# Changing a nanobody against a glyoxalase-superfamily protein, trial by trial

The target is a Glyoxalase/Bleomycin resistance protein/Dioxygenase superfamily protein from Oxalobacteraceae, possibly a single domain of it. The binder is a nanobody of 119 residues. Nothing here is measured: both the structures and the verdicts on binding come from modelled complexes and how their interfaces score.

Target sequence: MHAWLKPAIPKLASLNIERSVVFFEHLGFERVLVEPTVAMVSRGPVDIHFWLTSDASVPRATGCRVNVDDIEALYQEYLALDVVHPDDLLGDKAWGKREFSILDIDGNVLTFAAAIPAAA

Starting design: QVQLVESGGGLVQAGGTLKLSCAASGSTPFIYKSAWYRQAPGKQRELVASIFVNGITNYADSVKGRFTISKDNAENTLYLRMNSLKPEDTAVYYCKAGTFDVEGPVDYWGQGTQVTVSS

Modelled complex:
């Protein structure tokens, strides 16, 4: 029997490590480790790592998905920060999830997803 | 301390074109999102267009297809090209630079430039 996998930890590209950490602190994450070329932040059970690049095209092409229990509350929190992706507002998607996306400080896309509640 | 200065406003006939500029000077922090807002007399300030650090743009429905937001990172300048202007576009236009500081989100605003569109 093989070992069971635990949830993945996304690695996002950053043009400036401290700036990415500060941005995610405003998203409700806490810094876990901050080094000149890497960092780790967490919010509840979600860990995110950053790695330094000088190529601005890299963070613009990367991102991750994060499962959320109370997606409506999170949406209001991030809408108030003016970070919601204008082409992916909160909504029910064709693949059966309720989702929205944000852009981080360097252009990484984070998509937050939850189950659509069953109809009454 | 960043300072934003708008220019390019003025009086123009309906159907005309204007290009607004917003120059940033001083110690400019990293800008996450740039935007143009406008405020007509007796109305609330409203978003016209925005551009994110990765180049993604957003437009108010009333200006889609007529206005274009762009930026020149080398010149640290934000632009708004306004085509097919209507009297309803008459307003003071403000540029905004959105940043994130250790203490929180920080927005910087210009002083505004008047655009008047005559019938």
């Amino acid at each position: 029997m093989h070992a069971w996998l635990k949830p993945a930890i996304p690695k996002l590209a950053s043009l400036n490590i401290e700036r990415s950490v500060v941005f995610f602190e405003h998203l409700g994450f806490e810094r876990v480790l901050v080094e000149p070329t890497v960092a780790m932040v967490s919010r509840g059970p979600v860990d995110i790592h950053f790695w330094l690049t000088s190529d601005a095209s890299v963070p613009r092409a990367t991102g991750c998905r994060v499962n959320v229990d109370d997606i409506e509350a999170l949406y209001q929190e991030y809408l108030a920060l003016d970070v919601v992706h204008p082409d992916d507002l909160l909504g029910d998607k064709a693949w059966g999830k309720r989702e929205f996306s944000i852009l981080d400080i360097d252009g990484n896309v984070l998509t937050f997803a939850a189950a659509i509640p069953a109809a009454a | 301390q960043v300072q934003l200065v708008e220019s390019g406003g003025g009086l123009v006939q309906a159907g005309g074109t204007l290009k607004l500029s917003c120059a940033a000077s001083g110690s400019t922090p990293f800008i996450y999102k740039s935007a143009w807002y406008r405020q007509a007399p007796g109305k609330q300030r409203e978003l016209v267009a925005s551009i994110f650090v990765n180049g993604i743009t957003n437009y108010a429905d009333s200006v889609k297809g007529r206005f274009t937001i762009s930026k020149d990172n080398a010149e640290n300048t934000l632009y708004l090209r306004m085509n097919s202007l209507k009297p309803e576009d008459t307003a003071v236009y403000y540029c905004k630079a959105g940043t994130f500081d250790v203490e929180g989100p920080v927005d910087y605003w210009g002083q505004g430039t008047q655009v008047t569109v005559s019938s």

Numbering runs straight along each chain, so it won't match the usual antibody schemes.

The starting design sits over a greasy patch with charged edges. Binder Tyr32 lies at the center, against target Phe23, Val83, Leu103, Asp104 and Ile105, and its side chain hydrogen-bonds to the backbone of Leu103. Binder Phe100 covers Phe23, His26 and Val83, while Phe52 and Ile56 rest on Pro86 and Leu103. Two binder lysines, Lys33 and Lys96, form salt bridges with target Asp82. Each trial below changes the best design so far, which I'll call the reference.

## Trial 1: Pro29→Asp + Phe52→Tyr + Ile56→Val

In the reference, Pro29 has no steady contact with the target. Phe52 sits on target Pro86 and Leu103, and Ile56 touches those two plus His85.

The verdict is a predicted destabilization of binding, plain but not drastic, so the reference stays. Asp29 gains a backbone hydrogen bond to target Arg19, Tyr52 keeps both of Phe52's contacts, and Val56 keeps only His85. Meanwhile, the unchanged Tyr32 loses Phe23 and its hydrogen bond to Leu103. That loss may be the main cost, though the three changes can't be separated.

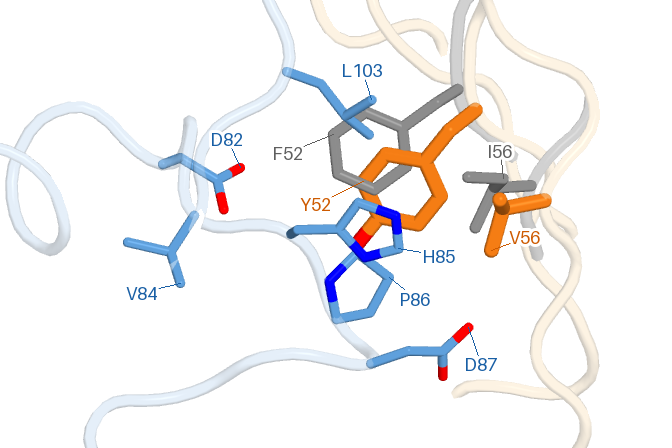
Close-up of Phe52→Tyr and Ile56→Val near target His85, Pro86 and Leu103, with the old side chains gray, the new ones orange and the target blue. Dashes in these pictures mark polar contacts in a single prediction; only those that persist from model to model count as bonds in the text.

## Trial 2: Tyr32→Met + Lys96→His + Val102→Lys

Tyr32 is the central residue described above, Lys96 pairs with target Asp82, and Val102 only skims Val22 and His26.

Now, when it comes to this trio, predicted binding gets much worse, and the reference stays. The model can't settle on how the binder docks, so there are no new contacts to read. One plausible factor is that methionine has no hydroxyl to replace tyrosine's hydrogen bond.

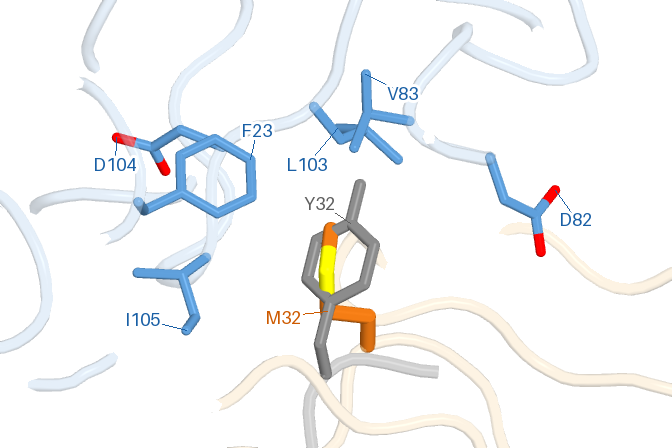
Close-up of Tyr32→Met, with target Phe23, Val83, Leu103 and Ile105 among the residues drawn.

## Trial 3: Phe30→Gln + Tyr32→Leu + Gly104→Ser

Phe30 lies on target Arg19 and Ile105, Tyr32 holds the center, and Gly104 comes close to His26 without much contact.

The binder bearing these changes is predicted to underperform the reference by a wide margin, and it isn't carried forward. Its placement on the target is again uncertain, so the contacts are unknown. Leucine is greasy but can't form tyrosine's side-chain hydrogen bond, which may be part of the problem.

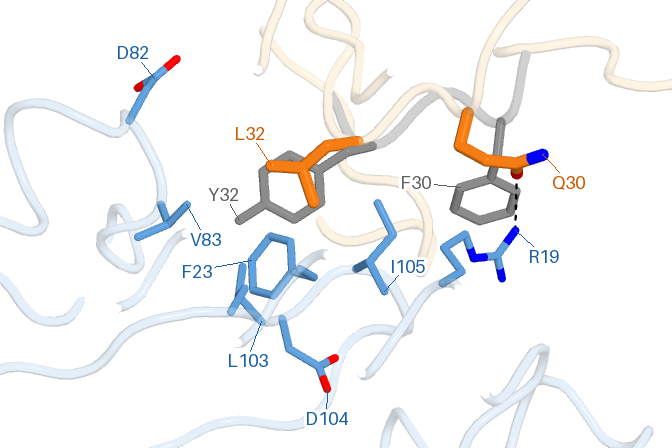
Close-up of Tyr32→Leu and Phe30→Gln, with target Arg19, Phe23, Leu103 and Ile105 among the residues drawn.

## Trial 4: Lys33→Ser + Asn54→Tyr + Val102→Ile

Lys33 forms a salt bridge with target Asp82. Asn54 rests on Arg60, Leu103 and Gly107, and Val102 lightly meets Val22 and His26.

For this variant, predicted affinity relative to the reference falls steeply, so the reference stays. No trustworthy docked arrangement comes out of the model. Serine carries no charge to pair with Asp82, a likely contributor, although Tyr54 and Ile102 came along with it.

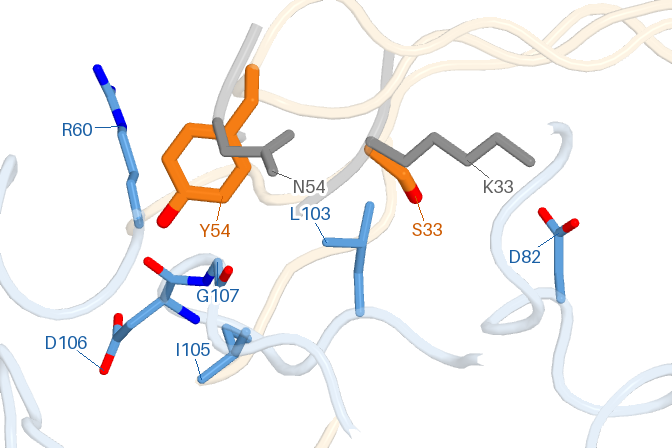
Close-up of Asn54→Tyr and Lys33→Ser, with target Arg60, Asp82, Leu103 and Asp106 among the residues drawn.

## Trial 5: Lys33→Arg + Val53→Ser + Gly98→Leu

Lys33 again starts out paired with target Asp82. Val53 makes a backbone hydrogen bond to Arg60 and touches Asp106, while Gly98 has no steady contact.

The verdict is a predicted stabilization of binding, by a plain margin, and all three changes carry forward into a new reference. Arg33 keeps the salt bridge. Ser53 trades Val53's contacts for a side-chain hydrogen bond to the backbone of Ile105, and Leu98 just reaches Leu81 and Asp82. Nearby, Phe100 gains Ile105 but loses Val83, and Pro105 now rests on His26. Serine's polar side chain offers a bond that valine's can't, which may help.

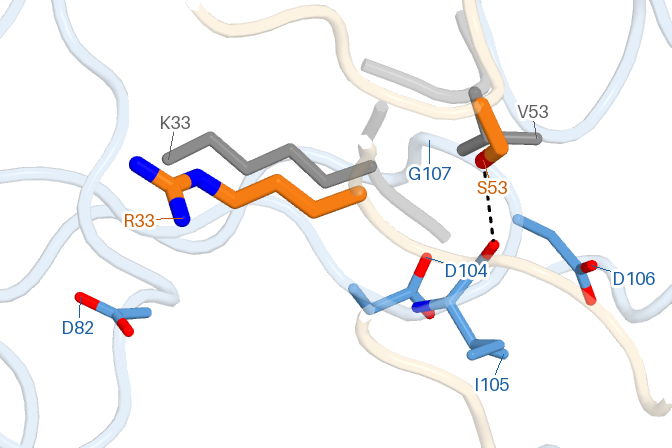
Close-up of Val53→Ser and Lys33→Arg near target Asp82, Asp104, Ile105, Asp106 and Gly107.

## Trial 6: Phe30→Gly + Tyr32→Phe + Ile56→Val

Phe30 covers target Arg19 and Ile105. Tyr32 touches Phe23, Val83 and Ile105 and bonds to the backbone of Leu103, while Ile56 meets His85, Pro86 and Leu103.

With these changes, predicted binding gets much worse, and the reference stays. Phe32 keeps its greasy contacts and even adds Leu103 and Asp104, but the hydrogen bond is gone. Gly30 is left with only a trace of contact, and Val56 loses His85. The missing tyrosine hydroxyl is a reasonable suspect, though not an isolated one.

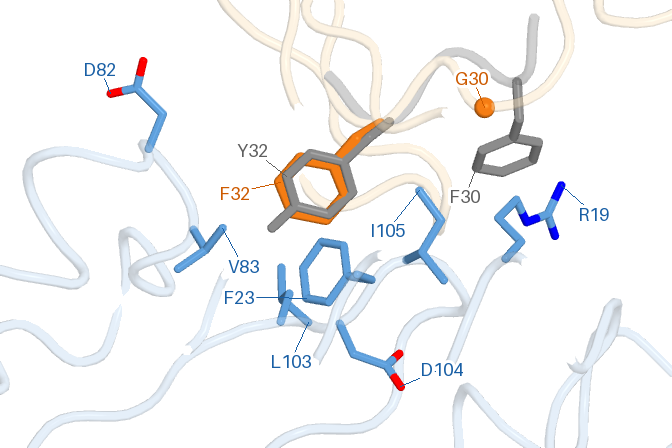
Close-up of Tyr32→Phe and Phe30→Gly, with target Arg19, Phe23, Val83 and Leu103 among the residues drawn.

## Trial 7: Tyr32→Trp + Ser53→Ala + Leu98→Ile

Tyr32 and Ser53 each reach a target backbone with their side chains, at Leu103 and Ile105 respectively. Leu98 makes slight contact with Leu81 and Asp82.

The binder bearing this trio is predicted to fall far short of the reference, which stays. Trp32 still covers Phe23, Val83 and Ile105, but both side-chain hydrogen bonds disappear. Ala53 only approaches Arg60, and Ile98 only approaches Asp82. Arg33 does gain a side-chain bond to the backbone of Asp82. The two lost bonds probably matter more than that gain.

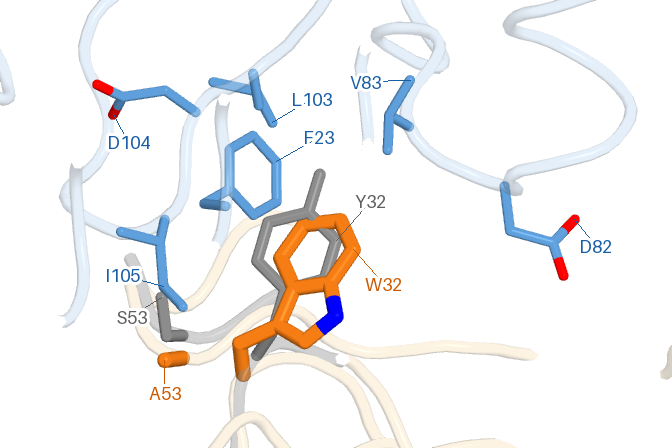
Close-up of Tyr32→Trp and Ser53→Ala, with target Phe23, Val83, Leu103 and Ile105 among the residues drawn.

## Trial 8: Phe30→Tyr + Asn54→Lys + Asn58→Ser

Phe30 lies on target Arg19 and Ile105, Asn54 on Arg60, and Asn58 on Pro86.

Relative to the reference, predicted affinity drops sharply, and nothing is carried forward. Yet Tyr30 and Ser58 keep the old contacts, and Lys54 gains a backbone hydrogen bond to Arg60 and touches Asp106. Ile56 loses His85 and Phe100 loses Ile105. These contacts don't really explain so large a drop. Placing a positive lysine beside the positive Arg60 may be part of it.

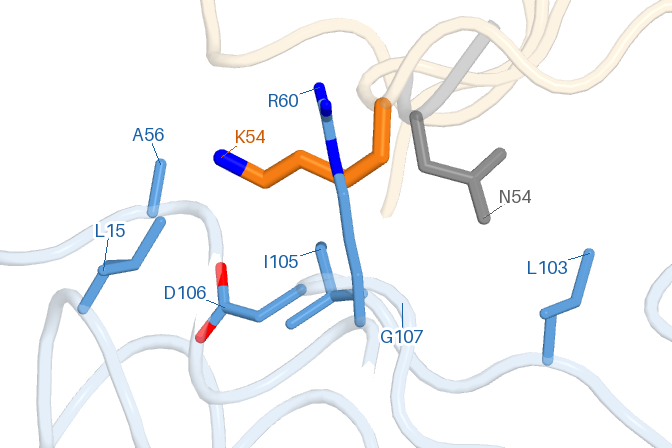
Close-up of Asn54→Lys, with target Arg60, Leu103, Asp106 and Gly107 among the residues drawn.

## Trial 9: Arg33→Trp + Asn58→Ala + Asp101→Tyr

Arg33 holds the salt bridge with target Asp82, Asn58 rests on Pro86, and Asp101 passes close to Val22.

The verdict is a strong predicted destabilization, and the reference stays. The modelled binding position is too unsure to interpret. Tryptophan is large but uncharged, so it can't replace arginine's pairing with Asp82, which is one likely cost among the three changes.

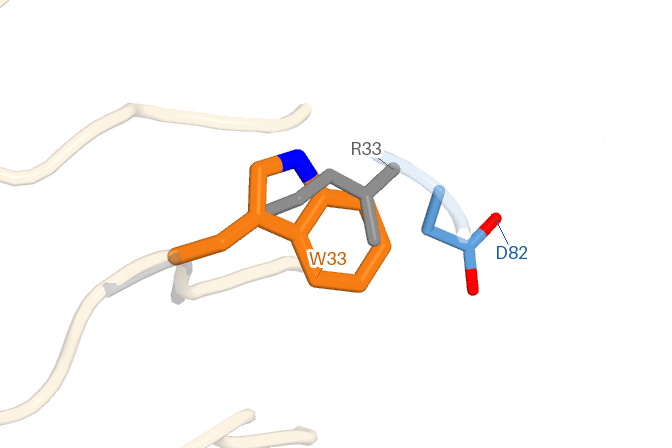
Close-up of Arg33→Trp beside target Asp82.

## Trial 10: Lys96→Asp + Phe100→Ile + Asp101→Gly

Lys96 forms a salt bridge with target Asp82, Phe100 covers Phe23, His26 and Ile105, and Asp101 skirts Val22.

For this combination, predicted binding gets much worse, and the reference stays. The model gives no reliable docking, so the new side chains can't be assigned contacts. Asp96 would set a negative charge toward the negative Asp82, a probable source of trouble.

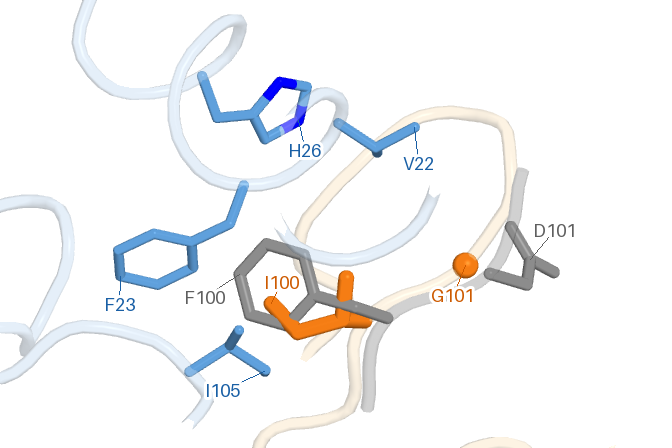
Close-up of Phe100→Ile and Asp101→Gly near target Val22, Phe23, His26 and Ile105.

## Trial 11: Pro29→Asp + Asn54→Ser + Val102→Arg

Pro29 makes no steady contact, Asn54 rests on target Arg60, and Val102 merely brushes Val22.

The binder bearing these changes is predicted to outperform the reference plainly. All three carry forward. Asp29 makes a backbone hydrogen bond to Arg19, as it did in Trial 1, and Ser54 makes one to Arg60. Arg102 forms a salt bridge with Glu18, although it also sits near the like-charged Arg31. Elsewhere, Phe100 regains Val83 and Asp101 gains a backbone bond to His26, while Phe30 loses Ile105 and Ile56 loses Pro86. The new charge pair with Glu18 is a plausible contributor.

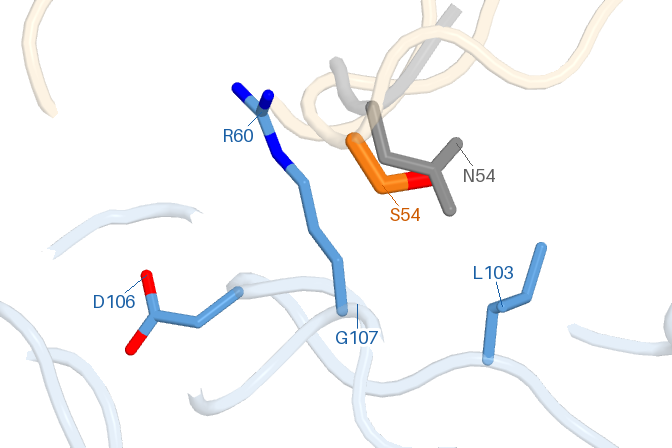
Close-up of Asn54→Ser near target Arg60, Leu103, Asp106 and Gly107.

## Trial 12: Arg33→Ile + Ser54→Phe + Pro105→Ser

Arg33 is paired with target Asp82, Ser54 has its backbone bond to Arg60, and Pro105 rests on His26.

Predicted affinity relative to the reference falls heavily, so the reference stays. Phe54 keeps the backbone bond and spreads over Arg60, Leu103, Ile105, Asp106 and Gly107. But Ile33 has no salt bridge, and Ser105 hardly meets His26. Tyr32 also loses Asp104, and Asn58 loses Pro86. The lost charge pair may outweigh all that new surface under Phe54.

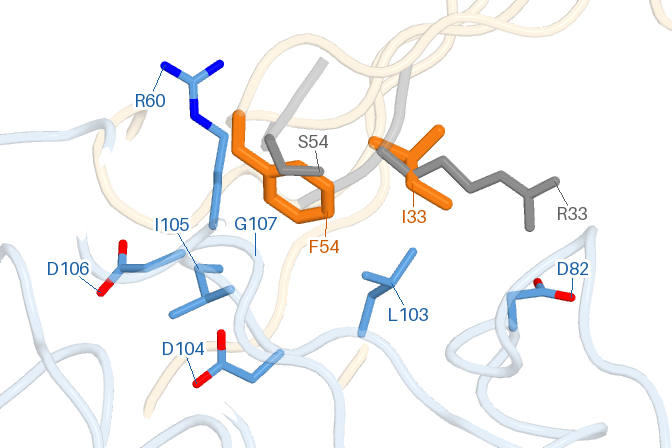
Close-up of Ser54→Phe and Arg33→Ile, with target Arg60, Asp82, Leu103 and Asp106 among the residues drawn.

## Trial 13: Ile56→Leu + Leu98→Glu + Gly104→Asp

Ile56 touches target His85 and Leu103, Leu98 rests on Asp82, and Gly104 is only marginally near His26.

The verdict is again a large predicted destabilization, and the reference stays. Leu56 shifts to Pro86, Glu98 ends up near the like-charged Asp82, and the binder's new Asp104 does no more than Gly104 did. Tyr32 loses the target's Asp104, and Asn58 loses Pro86. Repulsion between Glu98 and Asp82 is a sensible guess at one cause.

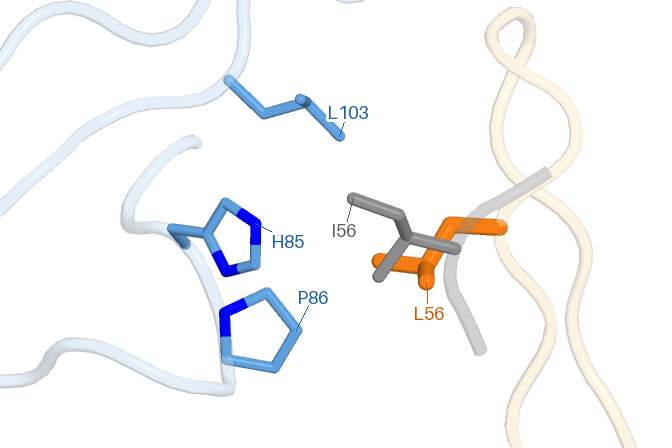
Close-up of Ile56→Leu near target His85, Pro86 and Leu103.

## Trial 14: Phe30→Ser + Ile56→Val + Val106→His

Phe30 rests on target Arg19, Ile56 on His85 and Leu103, and Val106 has no steady contact.

With these three, predicted binding gets better by a plain margin, and they carry forward into the reference. Ser30 only comes near Ile105, Val56 keeps Leu103 alone, and His106 still touches nothing steadily. The contacts shrink, if anything, so they don't explain the gain.

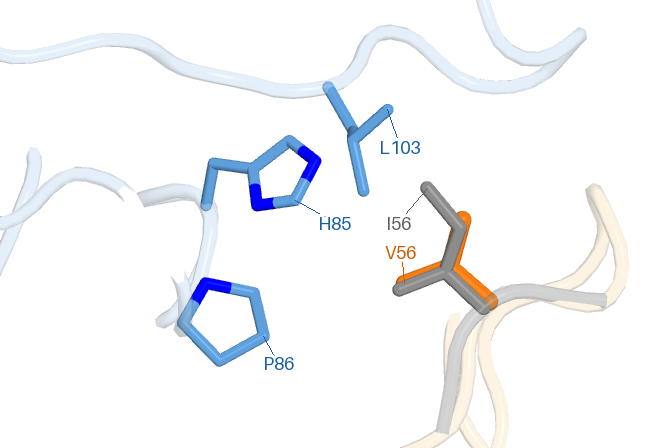
Close-up of Ile56→Val near target His85, Pro86 and Leu103.

## Trial 15: Thr99→Ala + Glu103→Ser + Asp107→Asn

None of these three CDR3 residues has a steady contact with the target.

The binder bearing them is predicted to perform about like the reference, which stays as it was. Ser103 comes close to His26, while Ala99 and Asn107 remain without contacts. That fits positions that contribute little directly to the interface.

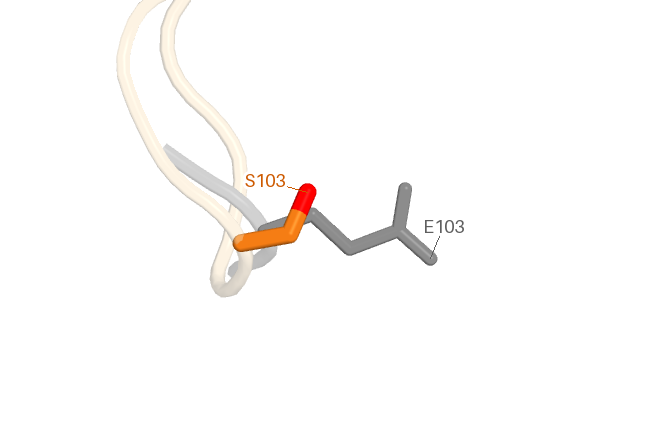
Close-up of Glu103→Ser, with no target residue near enough to be drawn.

## Trial 16: Ser54→Phe + Lys96→Ile + Phe100→Leu

Ser54 bonds to target Arg60 through its backbone, Lys96 is now only loosely near Asp82, and Phe100 covers Phe23, His26 and Val83.

For this variant, predicted affinity falls far below the reference, which stays. The docked position can't be trusted, so contacts are unavailable. Isoleucine removes the positive charge facing Asp82, one possible cause among three.

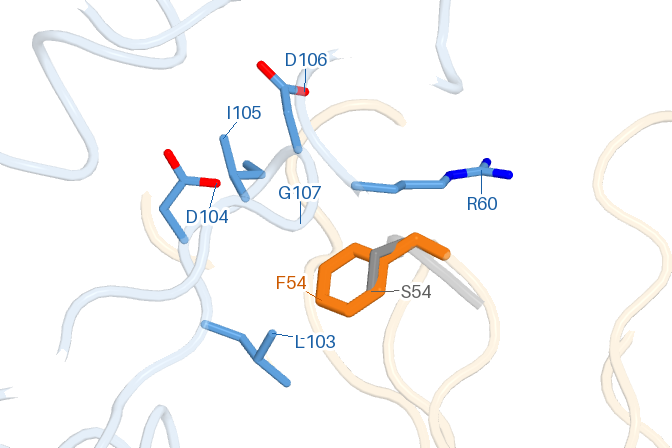
Close-up of Ser54→Phe, with target Arg60, Leu103, Ile105 and Asp106 among the residues drawn.

## Trial 17: Tyr32→Trp + Phe100→Tyr + Asp101→Arg

Tyr32 touches target Phe23, Val83, Asp104 and Ile105, and its side chain bonds to the backbones of Val83 and Leu103. Phe100 covers Phe23, His26 and Val83, and Asp101 has a backbone bond to His26.

The verdict is a severe predicted destabilization, and the reference stays. Trp32 keeps broad contact but neither hydrogen bond. Tyr100 loses Val83 and gains a side-chain bond to the backbone of Leu81, while Arg101 keeps its backbone bond. Arg33 loses its bond to Asp82, and Arg102 its salt bridge with Glu18. The one new bond probably can't repay those lost polar links.

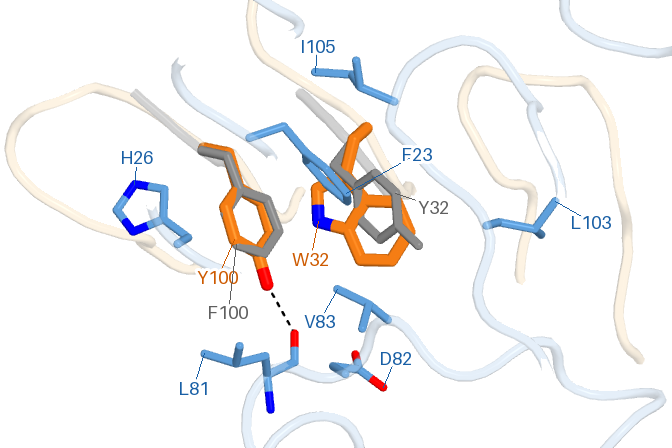
Close-up of Tyr32→Trp and Phe100→Tyr, with target Phe23, His26, Leu81 and Val83 among the residues drawn.

## Trial 18: Tyr32→Ser + Lys96→Thr + Arg102→Ala

Tyr32 has the same central role, Lys96 sits loosely near target Asp82, and Arg102 pairs with Glu18.

Here predicted binding gets much worse, and the reference stays. Ser32 reaches only Ile105, Thr96 has no steady contact, and Ala102 only nears Val22 and His26. Arg33 also loses its bond to Asp82. Serine is simply too small to cover what tyrosine covers, a likely part of the loss.

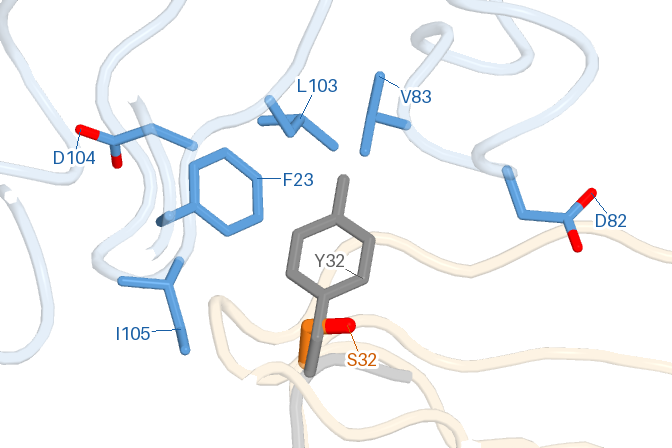
Close-up of Tyr32→Ser, with target Phe23, Val83, Leu103 and Ile105 among the residues drawn.

## The best design

The overall best is the design from Trial 14, which combines the changes from Trials 5, 11 and 14. It is predicted to bind far better than the start, with a confidently modelled interface, but whether it really binds is unknown.

Final design: QVQLVESGGGLVQAGGTLKLSCAASGSTDSIYRSAWYRQAPGKQRELVASIFSSGVTNYADSVKGRFTISKDNAENTLYLRMNSLKPEDTAVYYCKALTFDREGPHDYWGQGTQVTVSS

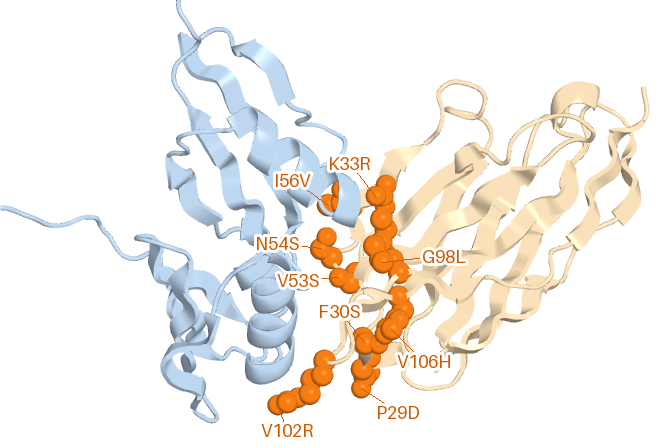
The whole final complex, with the target pale blue, the binder pale orange and the side chains that differ from the start shown as orange spheres.

## What this target wants from a binder

The predictions favor tyrosine at position 32, where a ring covers the greasy patch and a hydroxyl bonds to the target's backbone. Met, Leu, Phe, Trp and Ser all appear in strongly losing trials, though always with other changes. They also favor phenylalanine at 100, against Phe23, His26 and Val83, since Ile, Leu and Tyr fare no better there. Phe52 looks worth keeping, on thinner evidence.

Around target Asp82, the predictions favor positive charge: arginine at 33, and lysine left alone at 96. Avoid a negative residue at 96 or 98. Arginine at 102 suits nearby Glu18.

At 53 and 54, small and polar looks best. Ser53 can bond to the backbone of Ile105, and Ser54 sits in the better designs, whereas Tyr, Lys and Phe at 54 appear only in losing ones. More contact at 54 isn't automatically better.

Some positions stay murky. Val56 appears in both losing and winning trios, as does Asp29, so their effects may depend on their partners. Ser30 is in a winning trio, while Gln, Gly and Tyr there are in losing ones. Changes at 58, 101, 104 and 105 appear only in losing trios, never isolated, so leaving those residues alone is the cautious reading. Positions 99, 103 and 107 seem free to vary, at least in the combination tried.